Q: The target is an HTH marR-type domain-containing protein from Candidatus Thorarchaeota.

Target sequence: MAFQLPGSALVVLRSLARSGPMSPKEITSTTKLPPRTVSSAIKRLSRLRLLRRVPDLQDMRKCLYGPNLEVAKEMVTKYGSDSMVAVQLSLILAVR

Starting nanobody, numbered sequentially along its chain: QVQLVESGGGSVQAGGSLRLSCAASGVTSSIVNMGWFRQAPGKQREFVAAIRIPSGSTYYADSVKGRFTITRDNAKNTMYLQMDSLKPEDTAVYYCNAILSLEDDDYAQYWGQGTQVTVSS

A model of the two together, with the target as the first chain:
């Protein structure tokens, strides 16, 4: 009910939905958020399974983060469409 | 079944140009990254260029920056590598690669069979 994403996590997730998979450095550059804020947002979103990992072709030992839009859809259903988190995620799903 | 088919390889003199193509077929999931790698005889396979989807952001190995250009035809699942100002050290087998995003935090990676590029002095 009161559960919602922090603003920085929402900014990061929206950026990924718009641009596709990015490294933490690219997320920082694109969102203009501080690096520590980006790191915290990635951790939060990862715990919620709202991110997926994709290999970085430039360096296969590193990963890119992309949005997990299927989990976002599942969360909208789980929390109900008028919950705060569902409203946030519905806006992300609409970026397309 | 996903298949990547390269074409456009061949022999050219130094300073010349070639254009490689990579056509993806059988794609039922979203392609999120496509790229080119190359492998010269006796060397490890190395990254050449990549393009991210949907942003269209491009990335190049330092050795090819300013000479190679990667592009993608959005209407087709086809990627191109324009190679200009070719040097003998660009001689290699060039491989296409694609990363597809799957359900449940999974991805699939596919490789083409390669196309030979030979640059003579």
């Amino acid at each position: 009910m009161a559960f919602q994403l922090p603003g920085s996590a929402l900014v990061v997730l929206r950026s990924l939905a718009r641009s596709g998979p990015m490294s933490p450095k690219e997320i920082t550059s694109t969102t203009k958020l501080p690096p520590r804020t980006v790191s915290s947002a990635i951790k939060r979103l990862s715990r919620l399974r709202l991110l997926r990992r994709v290999p970085d072709l430039q360096d296969m030992r590193k990963c890119l983060y992309g949005p997990n839009l299927e989990v976002a859809k599942e969360m909208v259903t789980k929390y109900g469409s008028d919950s705060m988190v569902a409203v946030q995620l519905s806006l992300i799903l609409a970026v397309r | 079944q996903v298949q990547l088919v390269e074409s456009g390889g061949g022999s050219v003199q130094a300073g010349g140009s070639l254009r490689l193509s990579c056509a993806a077929s059988g794609v039922t999931s979203s392609i999120v990254n496509m790229g080119w790698f190359r492998q010269a005889p006796g060397k490890q396979r190395e990254f050449v260029a990549a393009i991210r989807i949907p942003s269209g952001s491009t990335y190049y190995a330092d050795s090819v920056k300013g000479r190679f250009t990667i592009t993608r035809d959005n209407a087709k699942n086809t990627m191109y590598l324009q190679m200009d100002s070719l040097k003998p050290e660009d001689t290699a087998v060039y491989y296409c690669n694609a990363i597809l995003s799957l359900e449940d935090d999974d991805y699939a990676q596919y490789w083409g069979q390669g196309t030979q590029v030979t640059v003579s002095s």

A: All structures and binding outcomes here are computed predictions, not measurements.

Q: The first mutant combines binder swaps G35F, Y59L and D105N. Gly35 grazes target Leu57, Tyr59 hydrogen-bonds to target Glu26 and rests on Gln58, and Asp105 contacts target Arg52 and the Arg53 backbone. What happens?

A: Predicted binding is much weaker, with no reliable pose, so the starting design remains the incumbent, the best so far. Leucine cannot make tyrosine's hydrogen bond, but any of the swaps could be responsible.

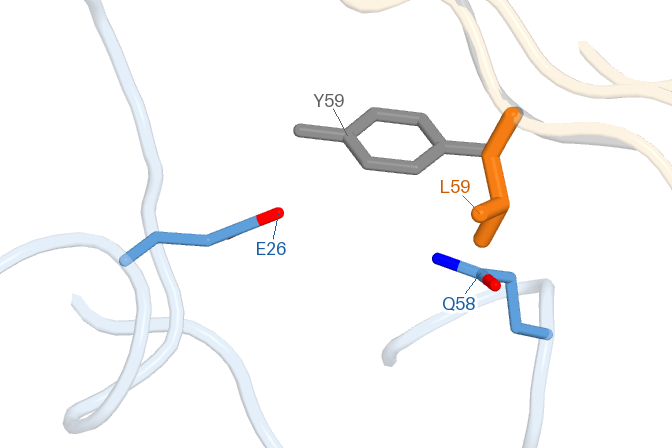
Y59L overlaid on the incumbent's pose near target Glu26 and Gln58, with the old side chain gray, the new orange and target residues blue. Dashes in these pictures mark polar contacts in a single prediction; only those that persist from model to model count as bonds in the text.

Q: What about P54I, in CDR2? The proline lies against target Ser19.

A: This is expected to help, and P54I joins the incumbent. Isoleucine covers target Ser19 and Gly20, perhaps fitting the end of that helix better. Binder Arg52 gains a hydrogen bond to the target's Pro21 backbone but loses its salt bridge to Asp56, while binder Ser55 loses its backbone hydrogen bond and packing with Ser19.

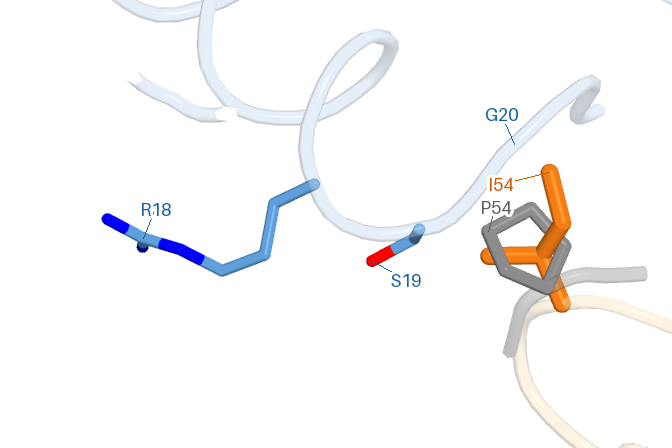
P54I beside target Arg18, Ser19 and Gly20.

Q: Binder Asp104, in CDR3, has no lasting contact with the target. How does D104G fare?

A: Predicted binding is about the same, and the swap is not kept. Glycine only brushes target Arg52, so little seems gained or lost.

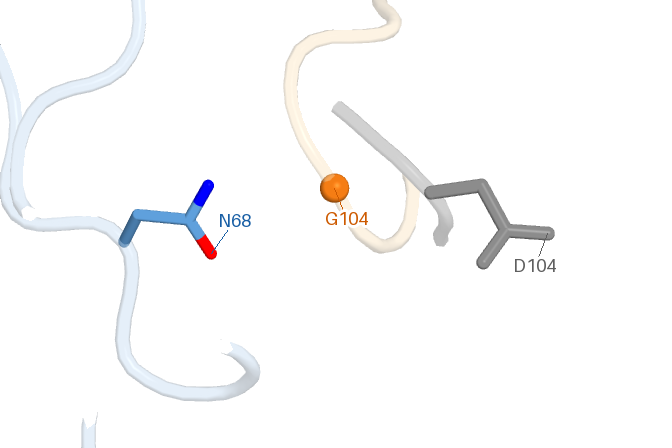
D104G with target Asn68.

Q: In CDR1, Asn33 sits against target Leu57. What does N33K do?

A: It is expected to hurt badly, and no convincing complex emerges. A long, charged lysine may be hard to accommodate against that hydrophobic leucine. The incumbent keeps Asn33.

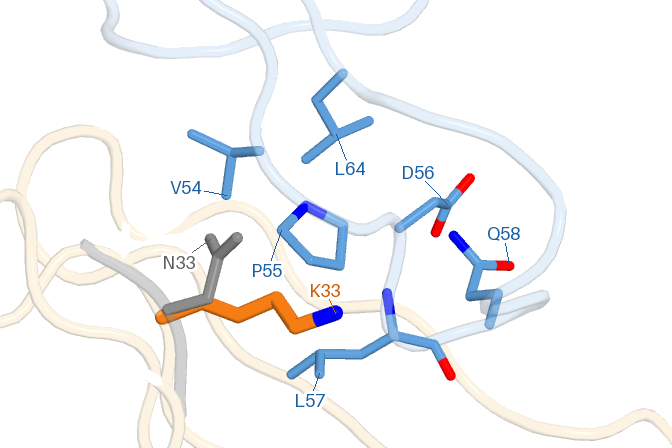
N33K overlaid on the incumbent's pose, by target Val54 through Gln58 and Leu64.

Q: The incumbent's Tyr107, in CDR3, leans on target Val54. And with Y107Q?

A: Predicted binding is far weaker, so tyrosine stays. The mutant cannot be placed with confidence. Glutamine may fit this target strand poorly, though the contacts do not show why.

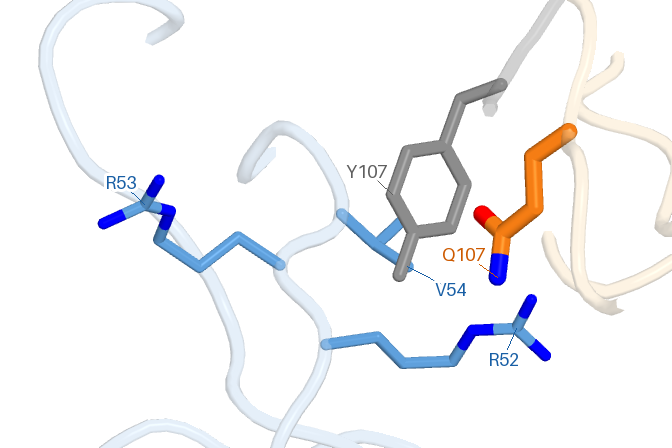
Y107Q overlaid on the incumbent's pose, by target Arg52, Arg53 and Val54.

Q: Next come R52V, S55G and Y59R in CDR2. Binder Arg52 forms a salt bridge with target Glu26, bonds to the Pro21 backbone and touches Leu64. Ser55 skims target Ser19, and Tyr59 meets target Glu26 and Gln58.

A: Together they are expected to hurt greatly and are dropped. There is no dependable pose. Replacing both partners of target Glu26 is a plausible cause, but no swap is isolated.

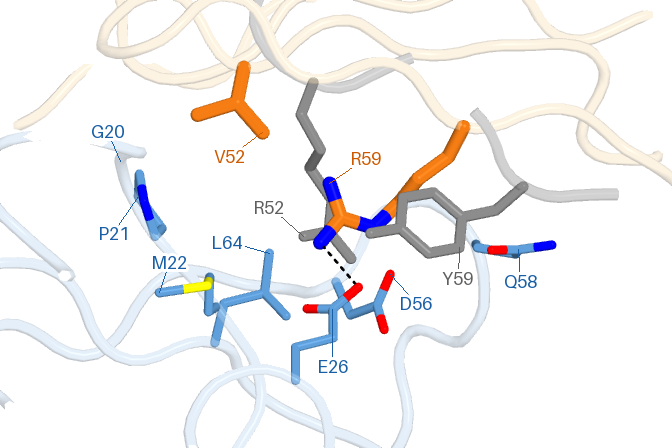
R52V and Y59R near target Pro21, Glu26, Gln58 and Leu64.

Q: What if R52L alone replaces that binder arginine, with its contacts to target Pro21, Glu26 and Leu64?

A: Predicted binding is weaker, and arginine stays. The nanobody adopts another pose, where Leu52 just reaches target Leu91. Leucine offers neither charge nor side-chain hydrogen bonds, suggesting that arginine's polar contacts help set the orientation.

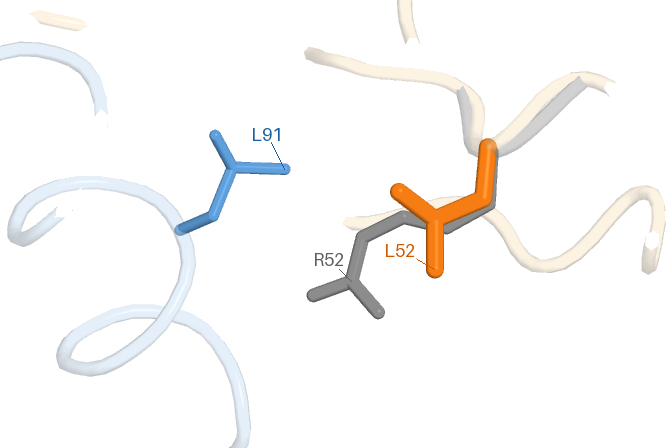
R52L near target Leu91, with the incumbent overlaid on the mutant's pose.

Q: How about I54V, Y59A and L102I? Ile54 covers target Ser19 and Gly20, Tyr59 engages target Glu26 and Gln58, and the backbone of CDR3's Leu102 bonds to target Arg52.

A: Much weaker predicted binding rules this mutant out, and its placement is uncertain. Alanine removes both ring and hydroxyl, the most drastic change chemically, although the subtler swaps may contribute.

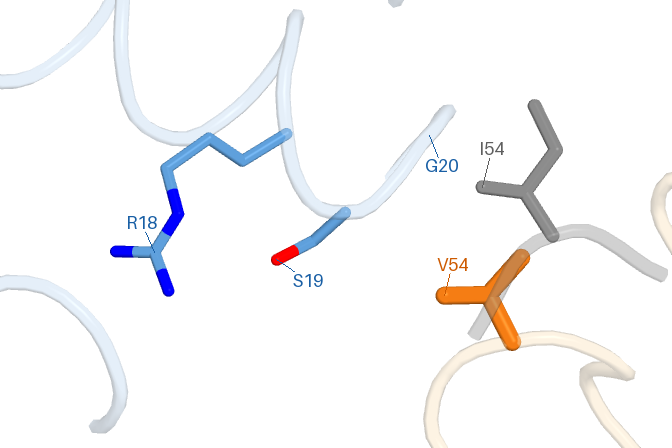
I54V beside target Arg18, Ser19 and Gly20.

Q: Another mutant carries I54S, I99Y and L102Y. Ile99, in CDR3, nestles against target Val54, Pro55 and Leu57. Ile54 meets target Ser19 and Gly20, and Leu102 has its backbone bond to target Arg52.

A: The combination is expected to hurt severely, leaving the incumbent in place. No trustworthy pose appears. Tyrosine might crowd the hydrophobic patch around binder position 99, and serine might give up packing, but their effects cannot be separated from L102Y.

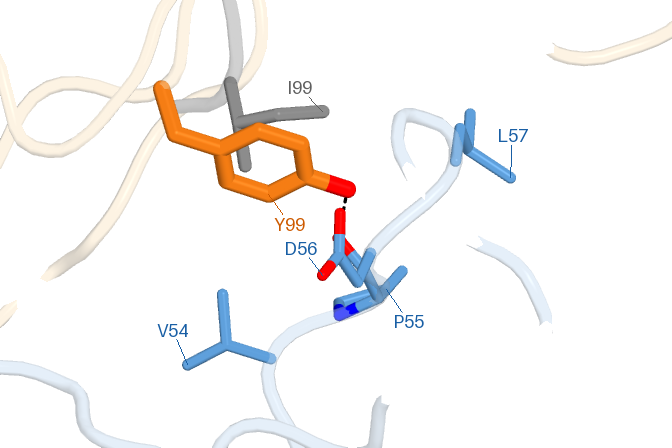
I99Y with target Val54, Pro55, Asp56 and Leu57.

Q: Gln109, in CDR3, makes glancing contact with target Met60. Does Q109V matter?

A: Predicted binding hardly moves, so glutamine remains. Valine makes no consistent contact, and the one it gives up probably contributes little.

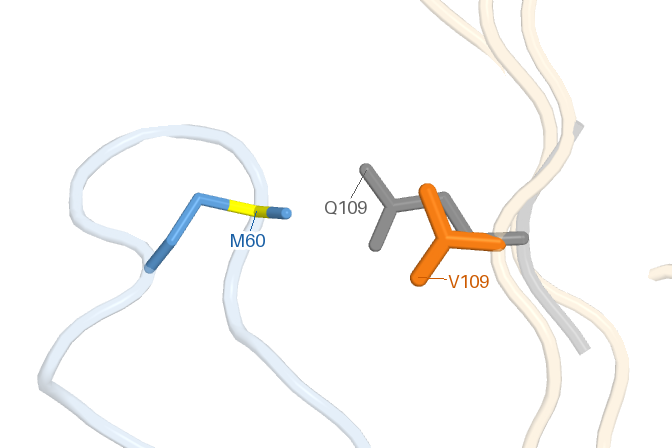
Q109V with target Met60.

Q: Consider A50L, Y59R and E103F. Ala50, in CDR2, touches target Leu57, Tyr59 contacts target Glu26 and Gln58, and Glu103, in CDR3, sits near the similarly charged target Glu70.

A: Predicted binding is far weaker, with no settled pose, and none is kept. Any relief of charge repulsion may be outweighed by crowding at target Leu57 or loss of the tyrosine. The effect of E103F alone is unknown.

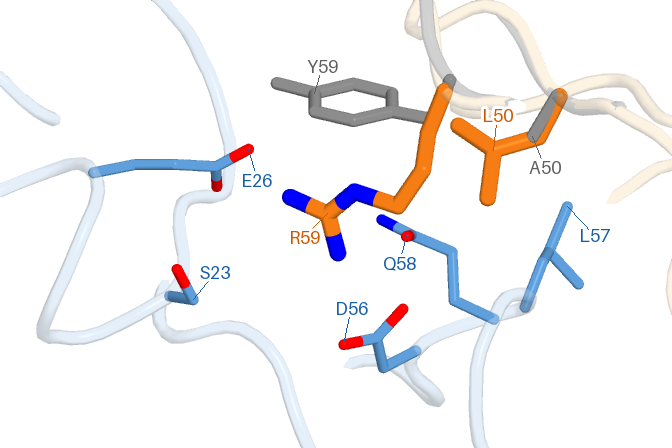
Y59R and A50L overlaid on the incumbent's pose, near target Glu26, Leu57 and Gln58.

Q: And Y59W by itself, replacing the tyrosine that bonds to target Glu26 and rests on Gln58?

A: It is expected to hurt, so Tyr59 stays. The complex is not confidently modelled. An aromatic ring alone appears insufficient: tryptophan is bulkier and lacks the hydroxyl that can reach the glutamate.

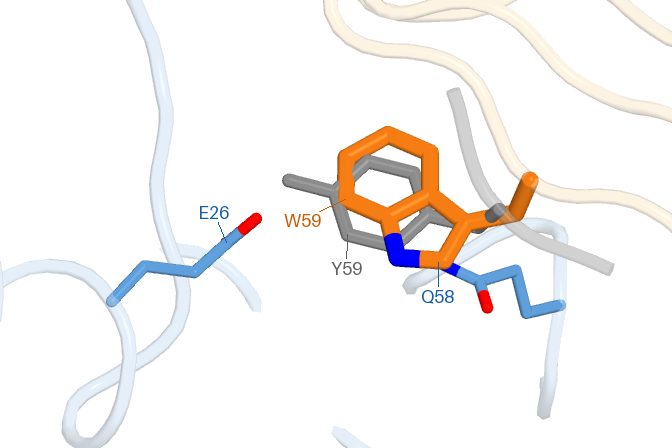
Y59W beside target Glu26 and Gln58.

Q: Y107F takes the hydroxyl off the binder tyrosine lying against target Val54. What follows?

A: Predicted binding is weaker, and the swap is set aside. Phenylalanine rests on target Pro55 instead, while binder Arg52 trades its bond to the target's Pro21 backbone for a salt bridge with Asp56. The interface may shift subtly, but these contacts do not clearly explain the loss.

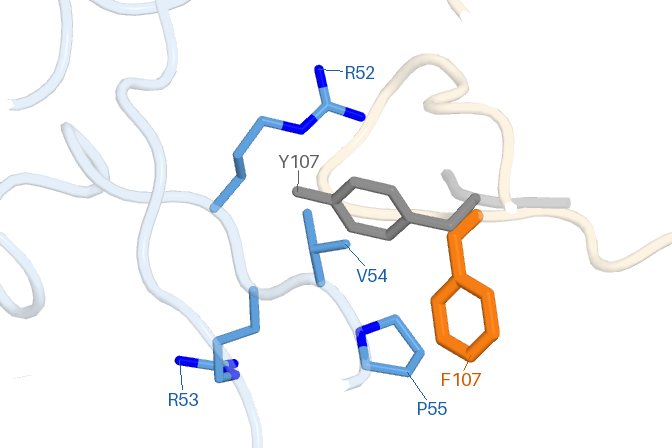
Y107F with target Arg52, Arg53, Val54 and Pro55.

Q: Asp105, in CDR3, lies against target Arg52. What comes of D105Y?

A: That swap is expected to hurt and is not adopted. With no reliable pose, the reason is tentative: a small acidic residue probably suits the positive arginine better than a bulky ring does.

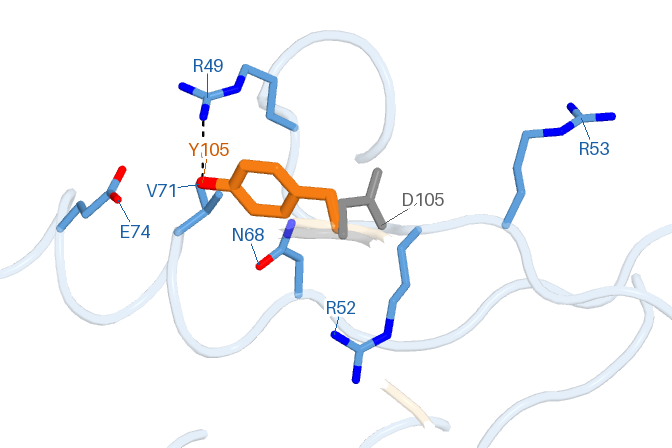
D105Y among target Arg49, Arg52, Arg53 and Asn68.

Q: Back at binder Tyr107 and its contact with target Val54, what about Y107N?

A: Predicted binding is essentially unchanged, and the incumbent stands. Asparagine hydrogen-bonds to target Arg52 and the Arg53 backbone and touches Val54 and Pro55, while binder Ile99 loses contact with Val54. These polar bonds may offset the missing ring. Since the longer glutamine fares so differently, exact geometry seems to matter.

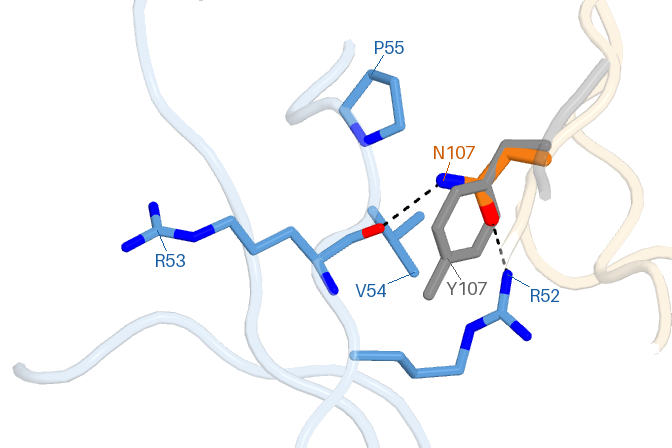
Y107N with target Arg52, Arg53, Val54 and Pro55.

Q: Now take R52F, S55L and I99L. Binder Arg52 engages target Pro21, Glu26 and Leu64, Ser55 grazes target Ser19, and Ile99 covers target Val54, Pro55 and Leu57.

A: Predicted binding is much weaker, no clear pose forms, and the mutant is discarded. Losing arginine's polar contacts is a likely factor, as with R52L, though the other swaps may add to it.

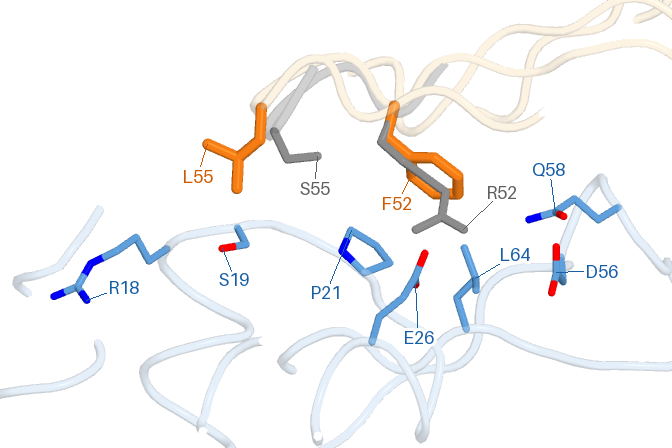
R52F and S55L overlaid on the incumbent's pose, near target Ser19, Pro21, Glu26 and Leu64.

Q: What of A50Y, I99M and L102E? Ala50 and Ile99 share target Leu57, Ile99 also meets target Val54 and Pro55, and Leu102's backbone bonds to target Arg52.

A: They are expected to hurt substantially, and none carries forward. The binding arrangement is unresolved. Tyrosine may be too large for alanine's place beside Leu57, but the blame cannot be assigned to one swap.

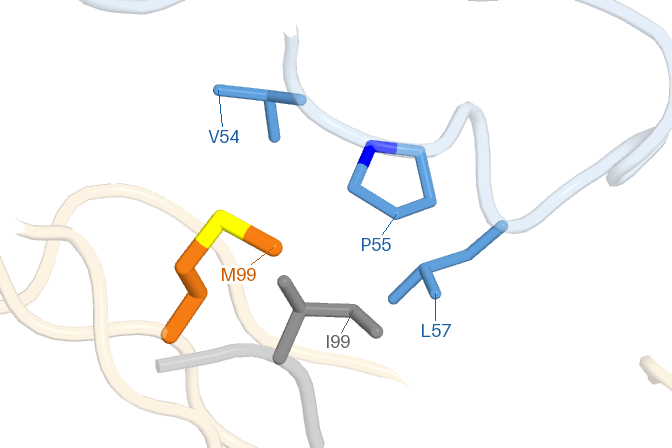
I99M beside target Val54, Pro55 and Leu57.

Q: Ser101, in CDR3, hydrogen-bonds to target Arg52. How does S101I compare?

A: Predicted binding is stronger, making this the new incumbent. Isoleucine packs against that arginine, whose long side chain offers nonpolar surface as well as charge. The backbone of binder Asp106 now bonds to it too, and binder Gln109 and Trp111 settle against target Met60. A better-seated CDR3 may more than repay serine's lost bond.

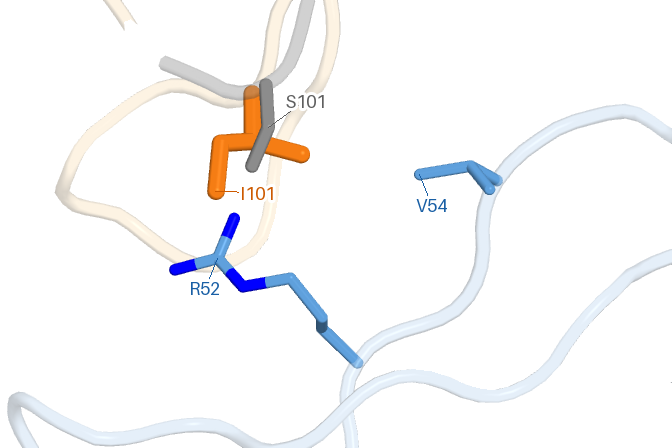
S101I beside target Arg52 and Val54.

Q: On that incumbent, what do D104G, D106G and Q109M do in CDR3? Asp104 has no stable contact, Asp106's backbone bonds to target Arg52, and Gln109 touches target Met60.

A: They are expected to help, and all are kept. The Gly104 backbone hydrogen-bonds to target Arg52 and Glu70, Gly106 preserves the existing backbone bond, and Met109 spans target Pro55 and Met60. Glycines may let the loop bend closer while methionine adds hydrophobic packing. The credit belongs to the set, as D104G alone makes little difference in an earlier incumbent.

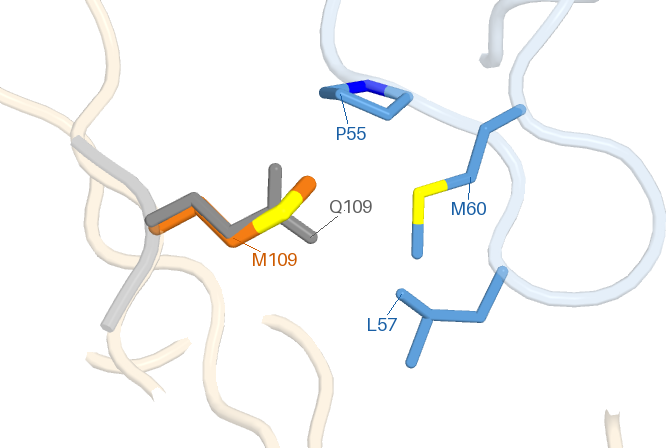
Q109M with target Pro55, Leu57 and Met60.

Q: Which design is best overall?

A: The one carrying P54I, S101I, D104G, D106G and Q109M. Its predicted binding is much stronger than the starting design's, and its interface is confidently modelled.

Final sequence: QVQLVESGGGSVQAGGSLRLSCAASGVTSSIVNMGWFRQAPGKQREFVAAIRIISGSTYYADSVKGRFTITRDNAKNTMYLQMDSLKPEDTAVYYCNAILILEGDGYAMYWGQGTQVTVSS

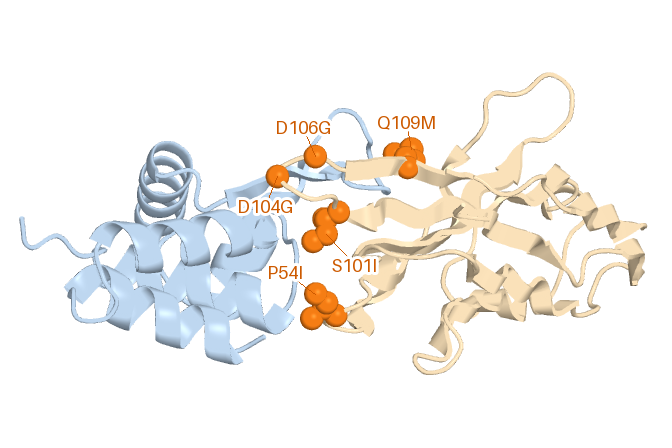
The final complex, with the target pale blue, the binder pale orange and side chains that differ from the start as orange spheres.

Q: What does this target want from a binder?

A: The predictions favor polar anchors beside closely fitted hydrophobic packing. In CDR2, that means Arg52 and Tyr59 to engage target Glu26, and isoleucine at 54 against target Ser19 and Gly20. Target Leu57 is enclosed by binder Asn33, Ala50, Ile99 and framework Phe37 and Phe47, a set best left intact on this evidence.

In CDR3, they favor isoleucine at 101 against target Arg52, with backbone hydrogen bonds from binder positions 102, 104 and 106. Glycines at 104 and 106 are favored together with methionine at 109, which reaches target Pro55 and Met60. Binder position 107 suits tyrosine or, about equally, asparagine.

The predictions argue against replacing binder Arg52 or Tyr59, and against lysine at 33, tyrosine at 105, and glutamine or phenylalanine at 107. Enlarging Ala50 or changing Ile99 also looks risky, though that evidence comes only from combined swaps.